The target was a phage-associated protein from Neisseria.

Target sequence: MTDNINPKHYRQHAHECIEFTQHLNFNLGNAFKYIWRHREKNGREDLEKAMWYLKRQRDDAPKFKRLKYRRYDEMYGDLKDCGFDGDMEDALLAVLSAAYYIRDGEDNFAWATACVKYLLKKMPSETEQEE

Starting nanobody (VHH), numbered sequentially along the chain: DVQLVESGGGLVQAGGSLRLSCAASGFTFSDYTMYWGRQAPGKGREWVSGISKNPSIAAYASSVKGRFTISRDNAKNTLYLQMNNLKPEDTALYYCARNYYRNGFMVTLDDLHWGQGTQVTVSS

This is the structural model for those sequences.
Amino acid sequence: MTDNINPKHYRQHAHECIEFTQHLNFNLGNAFKYIWRHREKNGREDLEKAMWYLKRQRDDAPKFKRLKYRRYDEMYGDLKDCGFDGDMEDALLAVLSAAYYIRDGEDNFAWATACVKYLLKKMPSETEQEE
Amino acid sequence: DVQLVESGGGLVQAGGSLRLSCAASGFTFSDYTMYWGRQAPGKGREWVSGISKNPSIAAYASSVKGRFTISRDNAKNTLYLQMNNLKPEDTALYYCARNYYRNGFMVTLDDLHWGQGTQVTVSS
């Protein structure tokens, strides 16, 4: 039996998370990763970590190489092929757009933050799940 | 063709309110993130607010947060901007815009499909 199994078959997605995060800086890459994996890993905790990295990127405003338009356009298409639901897709796309246009902690960070807050709002709390 | 037609601008005194409308046609309105931008005399165009598809998530420039409210009516293909507590510095030509991409968010103001604009003038 072959060990080479189609990643889409195994992971439900046409692309791996690292195909995106390897082009992002540390903070945005981690935010993207935690959003990407939260339903398969630590749920609410992962989304809270994503929020933490988004806040650090905005507040600390570290210098980094922004995505070029061609790279963003490729990643946009690849993400669309991954088959995430709309809420997930919007959150991940907002992080990519923030990596393209970064100014004064403005706009696209607000979008990414709002998308993650919405994902958090949709998750039941541990207390609510126990009920 | 994509068409975006703004209306509702005018002259208003400081502290007043206006509601802008944008009628959209030529595309599936509900599939796109929509934006308001503005351009003051002698300045570049700036982003004001945006609203995502469904569910609708709104975001605002810091200069207007708490005073402006963006909304959309997908059944009417119409985008709105409620502007309260207007200030002289809000004087600008206000534009409706559609994201270039069917999904996702603006990456640059130059990528948006812009309407013709409606003038808002706030007097002291």

All structures and effects on binding were predicted by computation, and none was measured.

## Round 1: Ser52Thr

The change Ser52Thr, in CDR2 of the binder, weakened the modelled interaction. The serine had rested against target Trp111. The variant could not be placed reliably on the target, so its contacts offered no explanation, although the added methyl group may have been hard to fit beside the indole ring. The starting design remained the template.

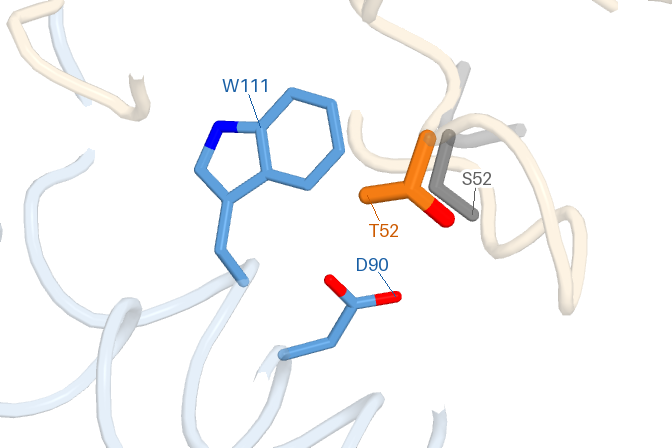
Ser52Thr is shown with target Asp90 and Trp111, with the old side chain in gray, the new one in orange and target residues in blue. Only one of the repeated predictions is pictured each time, with dashes for its possible hydrogen bonds; a bond that most other predictions lack is treated as absent in the text.

## Round 2: Lys53Arg

Lys53Arg, at the next CDR2 position, was computed to be favorable. Whereas the lysine had only grazed target Asp90, the arginine formed a salt bridge with it. Both side chains are positive, so the gain probably came from the longer reach of arginine and the fit of its flat guanidinium group to a carboxylate. The change was carried forward.

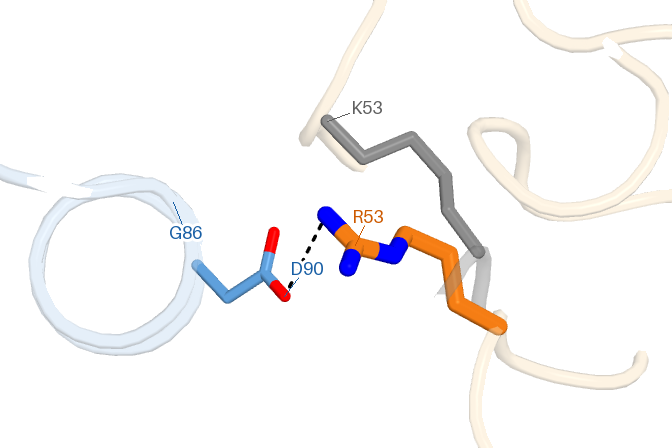
Lys53Arg is shown with target Gly86 and Asp90.

## Round 3: Phe105Pro

In CDR3, Phe105Pro gave a predicted loss. The phenyl ring had lain against target Asp90, Ala94, Trp111 and Cys115, while proline met only target Ser97. Target Trp111 also gained contact with binder Ser52 and lost it with binder Tyr35. The small proline ring apparently could not cover this largely nonpolar patch, and Phe105 was retained.

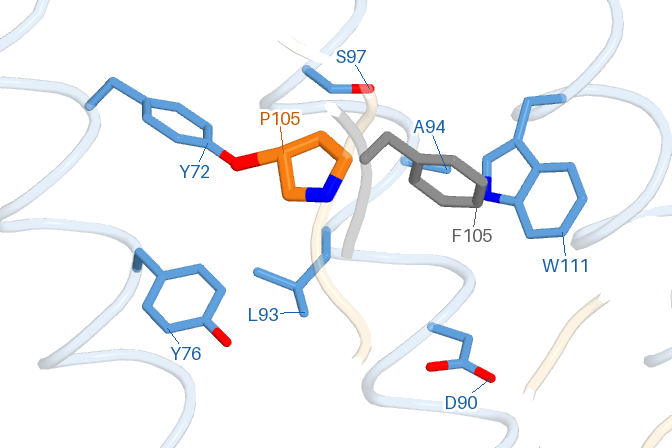
Phe105Pro is shown with target Tyr72, Tyr76, Asp90, Leu93, Ala94, Ser97 and Trp111.

## Round 4: Arg102Pro

The modelled interface improved with Arg102Pro, also in CDR3. The arginine had made backbone hydrogen bonds to target Tyr76 and Lys80. Proline merely brushed Tyr76, but binder Asn103 gained a hydrogen bond to that residue. Proline may have held the loop in a suitable shape, and removing a positive charge near target Lys80 may also have helped. This variant became the template.

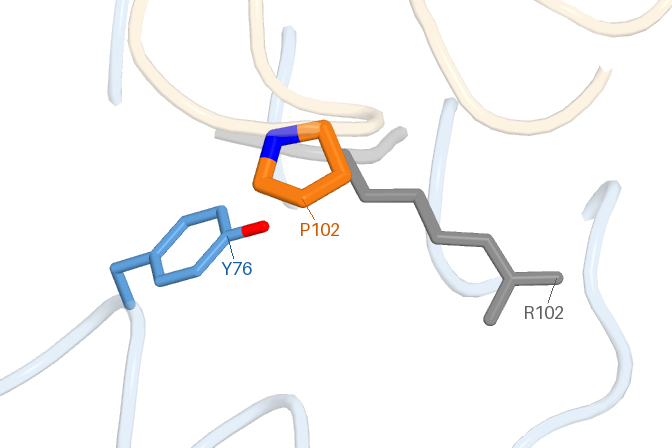
Arg102Pro is shown with target Tyr76.

## Round 5: Phe105Pro

Phe105Pro, repeated on the template containing Pro102, was far inferior by the score and was discarded. Phenylalanine had contacted target Asp90, Leu93, Ala94, Trp111 and Cys115. Proline kept Leu93, Ala94 and Trp111 and added Ser97, but reached neither Asp90 nor Cys115. Touching many of the same residues seemingly did not replace the burial of an aromatic ring, and another proline may have overconstrained the loop.

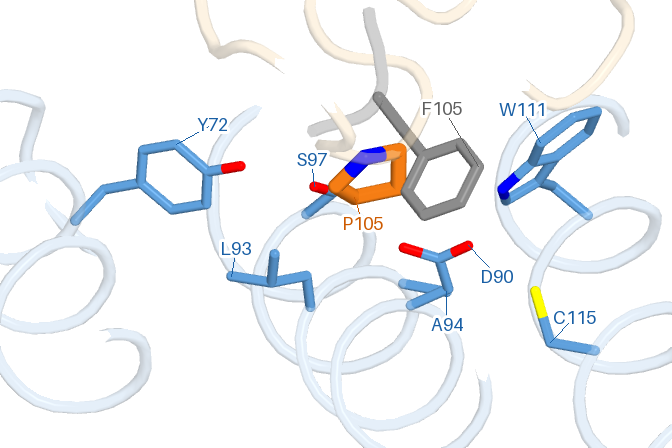
Phe105Pro is shown with target Tyr72, Asp90, Leu93, Ala94, Ser97, Trp111 and Cys115.

## Round 6: Gly104Trp

With Gly104Trp in CDR3, the modelled interface deteriorated. Glycine had made only glancing contact with target Tyr76 and Leu93. Tryptophan lay against target Tyr69 and Tyr72 and hydrogen-bonded to the latter. However, binder Tyr101 lost its contact with target Tyr72 and its hydrogen bonds to target Tyr69 and Asp73. The bulky indole appeared to displace a more useful neighbor, and the template kept Gly104.

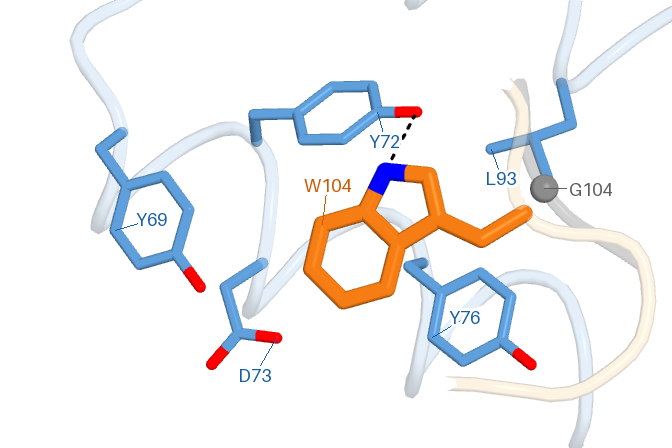
Gly104Trp is shown with target Tyr69, Tyr72, Asp73, Tyr76 and Leu93.

## Round 7: Ala59Leu

Ala59Leu, in CDR2, strengthened the modelled interaction. Alanine had touched only target Trp111, whereas leucine extended to target Ala110 as well. The larger aliphatic side chain probably buried more of this nonpolar helix surface, outweighing a lost contact between binder Val107 and target Tyr72. Leu59 joined Arg53 and Pro102 in the template.

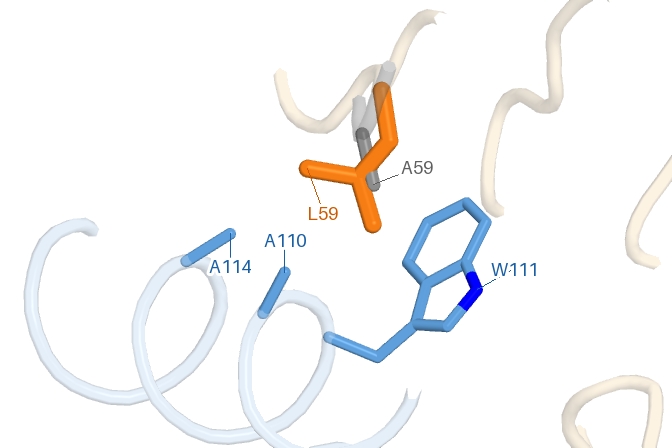
Ala59Leu is shown with target Ala110, Trp111 and Ala114.

## Round 8: Met106Thr

The CDR3 change Met106Thr was computed to be roughly neutral. Methionine had scarcely reached target Asn108, and threonine found no lasting partner, consistent with a peripheral position. Binder Arg53 lost its hydrogen bond to the backbone of target Gly86, and binder Val107 parted from target Tyr100, without an evident net cost. The change was not adopted.

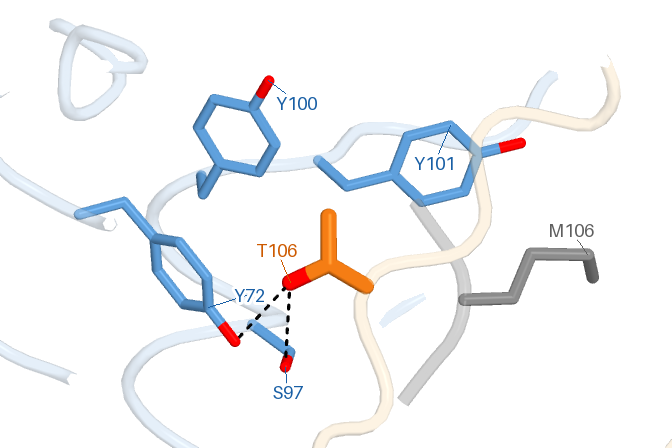
Met106Thr is shown with target Tyr72, Ser97, Tyr100 and Tyr101.

## Round 9: Arg53Leu

Arg53Leu, in CDR2, produced a large predicted loss. Despite lying near the like charge of target Lys80, arginine had formed salt bridges with target Glu89 and Asp90 and a hydrogen bond to the Gly86 backbone. Leucine only skimmed Asp90. Hydrogen bonds from binder Asn54 to target Asp87, and from binder Asn103 to target Tyr76 and Asp90, also disappeared. A nonpolar group seemed poorly suited to this acidic patch, and Arg53 stayed.

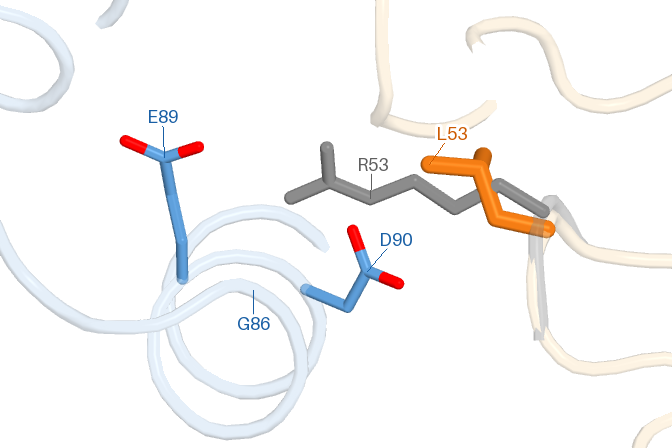
Arg53Leu is shown with target Gly86, Glu89 and Asp90.

## Round 10: Arg53Ser

At the same position, Arg53Ser was inferior to the template by the score. Serine made no persistent contact with the target, so the salt bridges and the backbone hydrogen bond were lost. Binder Asn54 again lost its bond to target Asp87, and the CDR2 contacts with target Tyr118 rearranged. Polarity without charge or reach was apparently insufficient, and the variant was set aside.

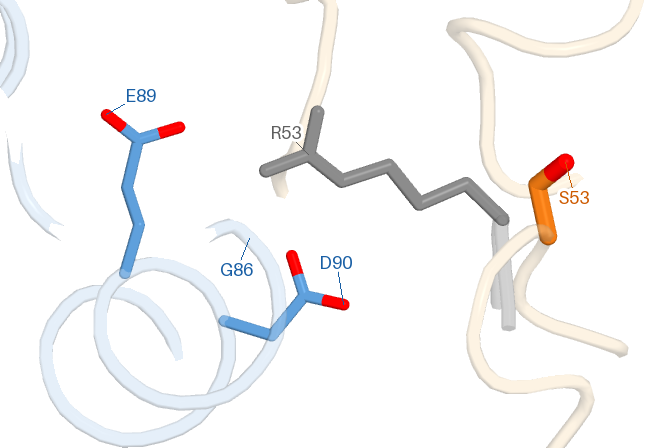
Arg53Ser is shown with target Gly86, Glu89 and Asp90.

## Round 11: Thr33Ser

Thr33Ser, in CDR1, was computed to be unfavorable and was not kept. Neither residue touched the target consistently in this template, so direct contacts did not explain the result. Binder Asn103 lost hydrogen bonds to target Tyr76 and Asp90 while other CDR3 contacts formed, suggesting that the threonine methyl group may have helped to position that loop.

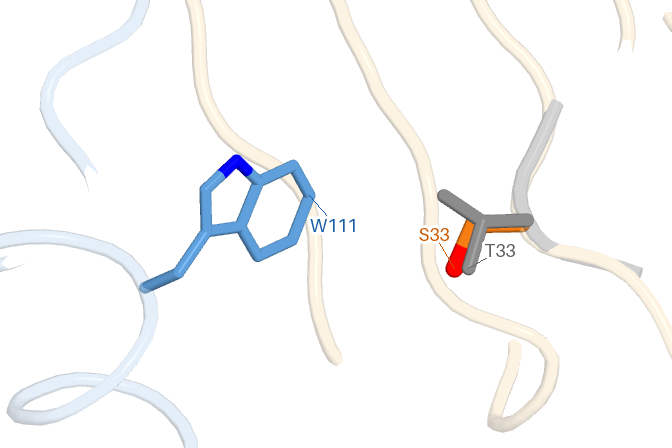
Thr33Ser is shown with target Trp111.

## Round 12: Tyr101Glu

Tyr101Glu, in the binder's CDR3, made the modelled interaction much weaker. Tyrosine had hydrogen-bonded to target Tyr69 and Asp73 while nestling against target Tyr72 and Tyr76. Glutamate held no stable contact, and binder Asn103 lost hydrogen bonds to target Lys80 and Asp90. Removal of the ring was probably compounded by repulsion from target Asp73. The template was unchanged.

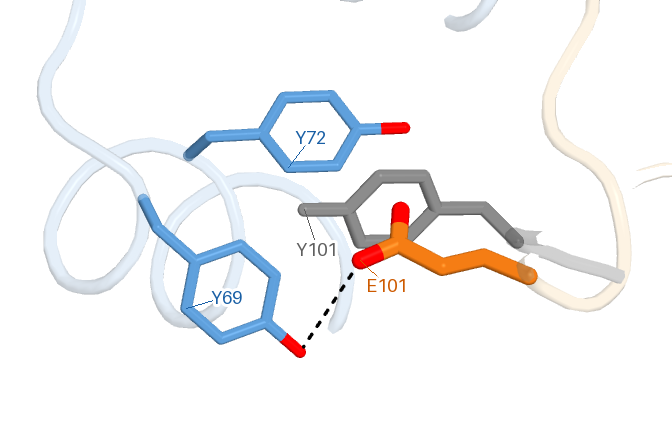
Tyr101Glu is shown with target Tyr69 and Tyr72, with the old binder superimposed on the new pose.

## Round 13: Arg53Thr

Arg53Thr in CDR2 resulted in a predicted loss. Threonine made only marginal contact with target Asp90 and replaced none of the arginine's bonds to target Gly86, Glu89 and Asp90. Contacts gained elsewhere, including one between binder Thr33 and target Trp111, did not compensate. As with serine, a short, uncharged side chain seemed unable to engage the acidic patch, and arginine was retained.

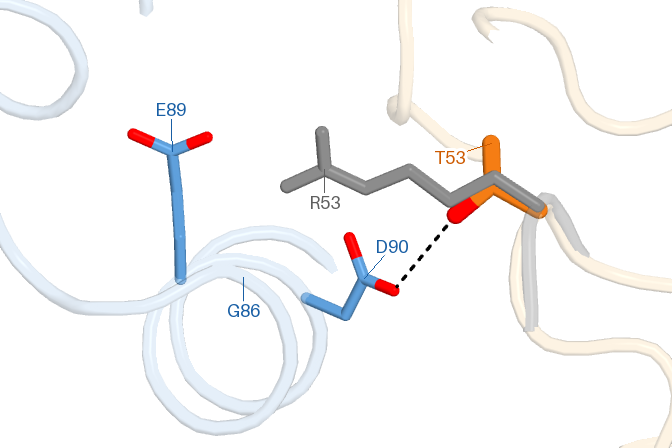
Arg53Thr is shown with target Gly86, Glu89 and Asp90.

## Round 14: Tyr101Leu

After the binder change Tyr101Leu, the modelled interface deteriorated. Leucine only lightly touched target Tyr72 and Tyr76, and its side chain could not hydrogen-bond to target Tyr69 or Asp73. Hydrophobicity alone did not appear to satisfy this aromatic site, although the penalty was smaller than with glutamate, perhaps because no charge was introduced. The change was dropped.

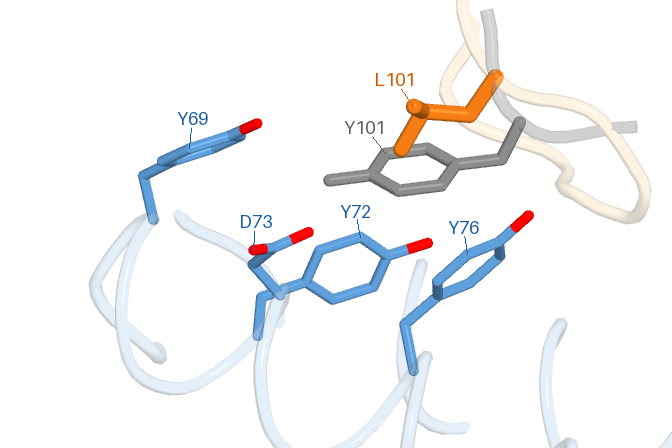
Tyr101Leu is shown with target Tyr69, Tyr72, Asp73 and Tyr76.

## Round 15: Leu59Phe

Leu59Phe, in CDR2, was inferior by the score. Phenylalanine kept the leucine's contacts with target Ala110 and Trp111 and added Ala114, but the binder shifted on the target. Although binder Trp47 and Ser52 found new partners, binder Arg53, Asn54 and Ile57 lost interactions with target Gly86, Tyr118 and Trp111, respectively. The ring was probably too large to fit without disturbing the rest of CDR2, and Leu59 remained.

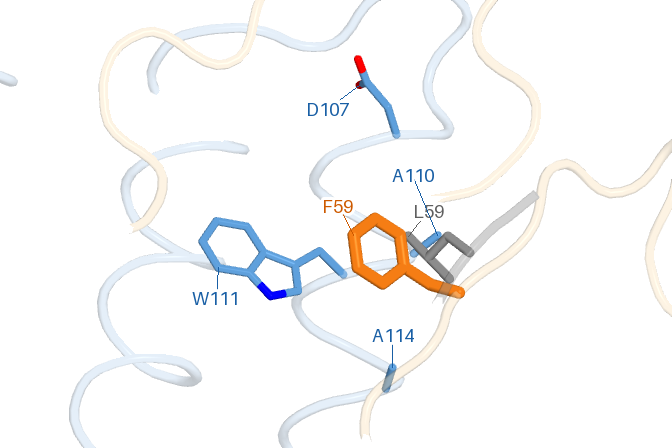
Leu59Phe is shown with target Asp107, Ala110, Trp111 and Ala114.

## Round 16: Tyr101Phe

Tyr101Phe, in the binder's CDR3, weakened the modelled interaction. The ring still sat against target Tyr72 and Tyr76, but without the hydroxyl group the hydrogen bonds to target Tyr69 and Asp73 were absent. Binder Asn103 also lost its bond to target Asp90. This comparison suggested that the hydroxyl contributed beyond the ring itself, and the template kept its tyrosine.

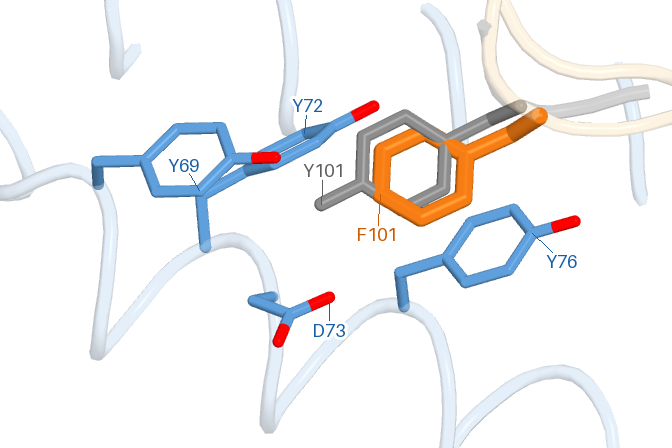
Tyr101Phe is shown with target Tyr69, Tyr72, Asp73 and Tyr76.

## Final design and predicted preferences

The best design of the series carried Lys53Arg, Ala59Leu and Arg102Pro. It was far superior to the starting design by the score, and its interface was predicted with confidence.

Final sequence: DVQLVESGGGLVQAGGSLRLSCAASGFTFSDYTMYWGRQAPGKGREWVSGISRNPSIALYASSVKGRFTISRDNAKNTLYLQMNNLKPEDTALYYCARNYYPNGFMVTLDDLHWGQGTQVTVSS

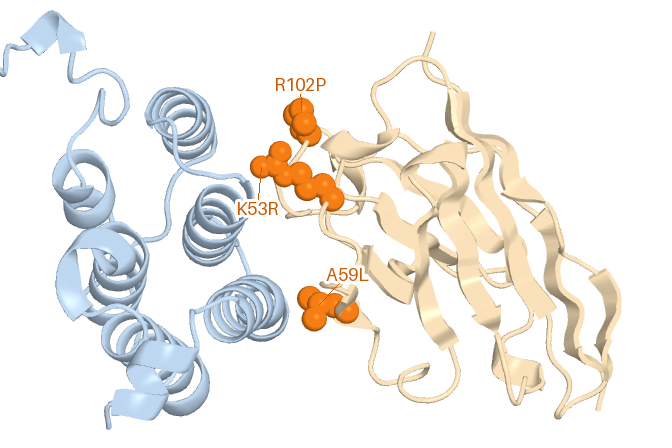
The final complex is shown with the target in pale blue, the binder in pale orange and the side chains that differ from the start as orange spheres.

The predictions favored a binder that matched three regions of a largely helical target surface. At the acidic patch around target Glu89 and Asp90, they favored arginine at binder position 53 over lysine, serine, threonine and especially leucine, with binder Asn54 and Asn103 supplying nearby hydrogen bonds. At target Tyr69, Tyr72, Asp73 and Tyr76, they favored tyrosine at binder position 101, which offered both a ring and a hydroxyl. On the nonpolar surface around target Trp111, they favored an aromatic Phe105 and a medium-sized aliphatic Leu59 in the binder, alongside Ile57, which was never varied.

In supporting positions of the binder, the predictions favored Pro102, Gly104 and Thr33 over the alternatives tried, probably for their effects on the shape of CDR3. They argued against uncharged residues at 53, a negative charge or a missing hydroxyl at 101, proline at 105 and, with less structural evidence, threonine at 52. They also disfavored large aromatic side chains at 59 and 104, which made new contacts at the expense of those held by their neighbors.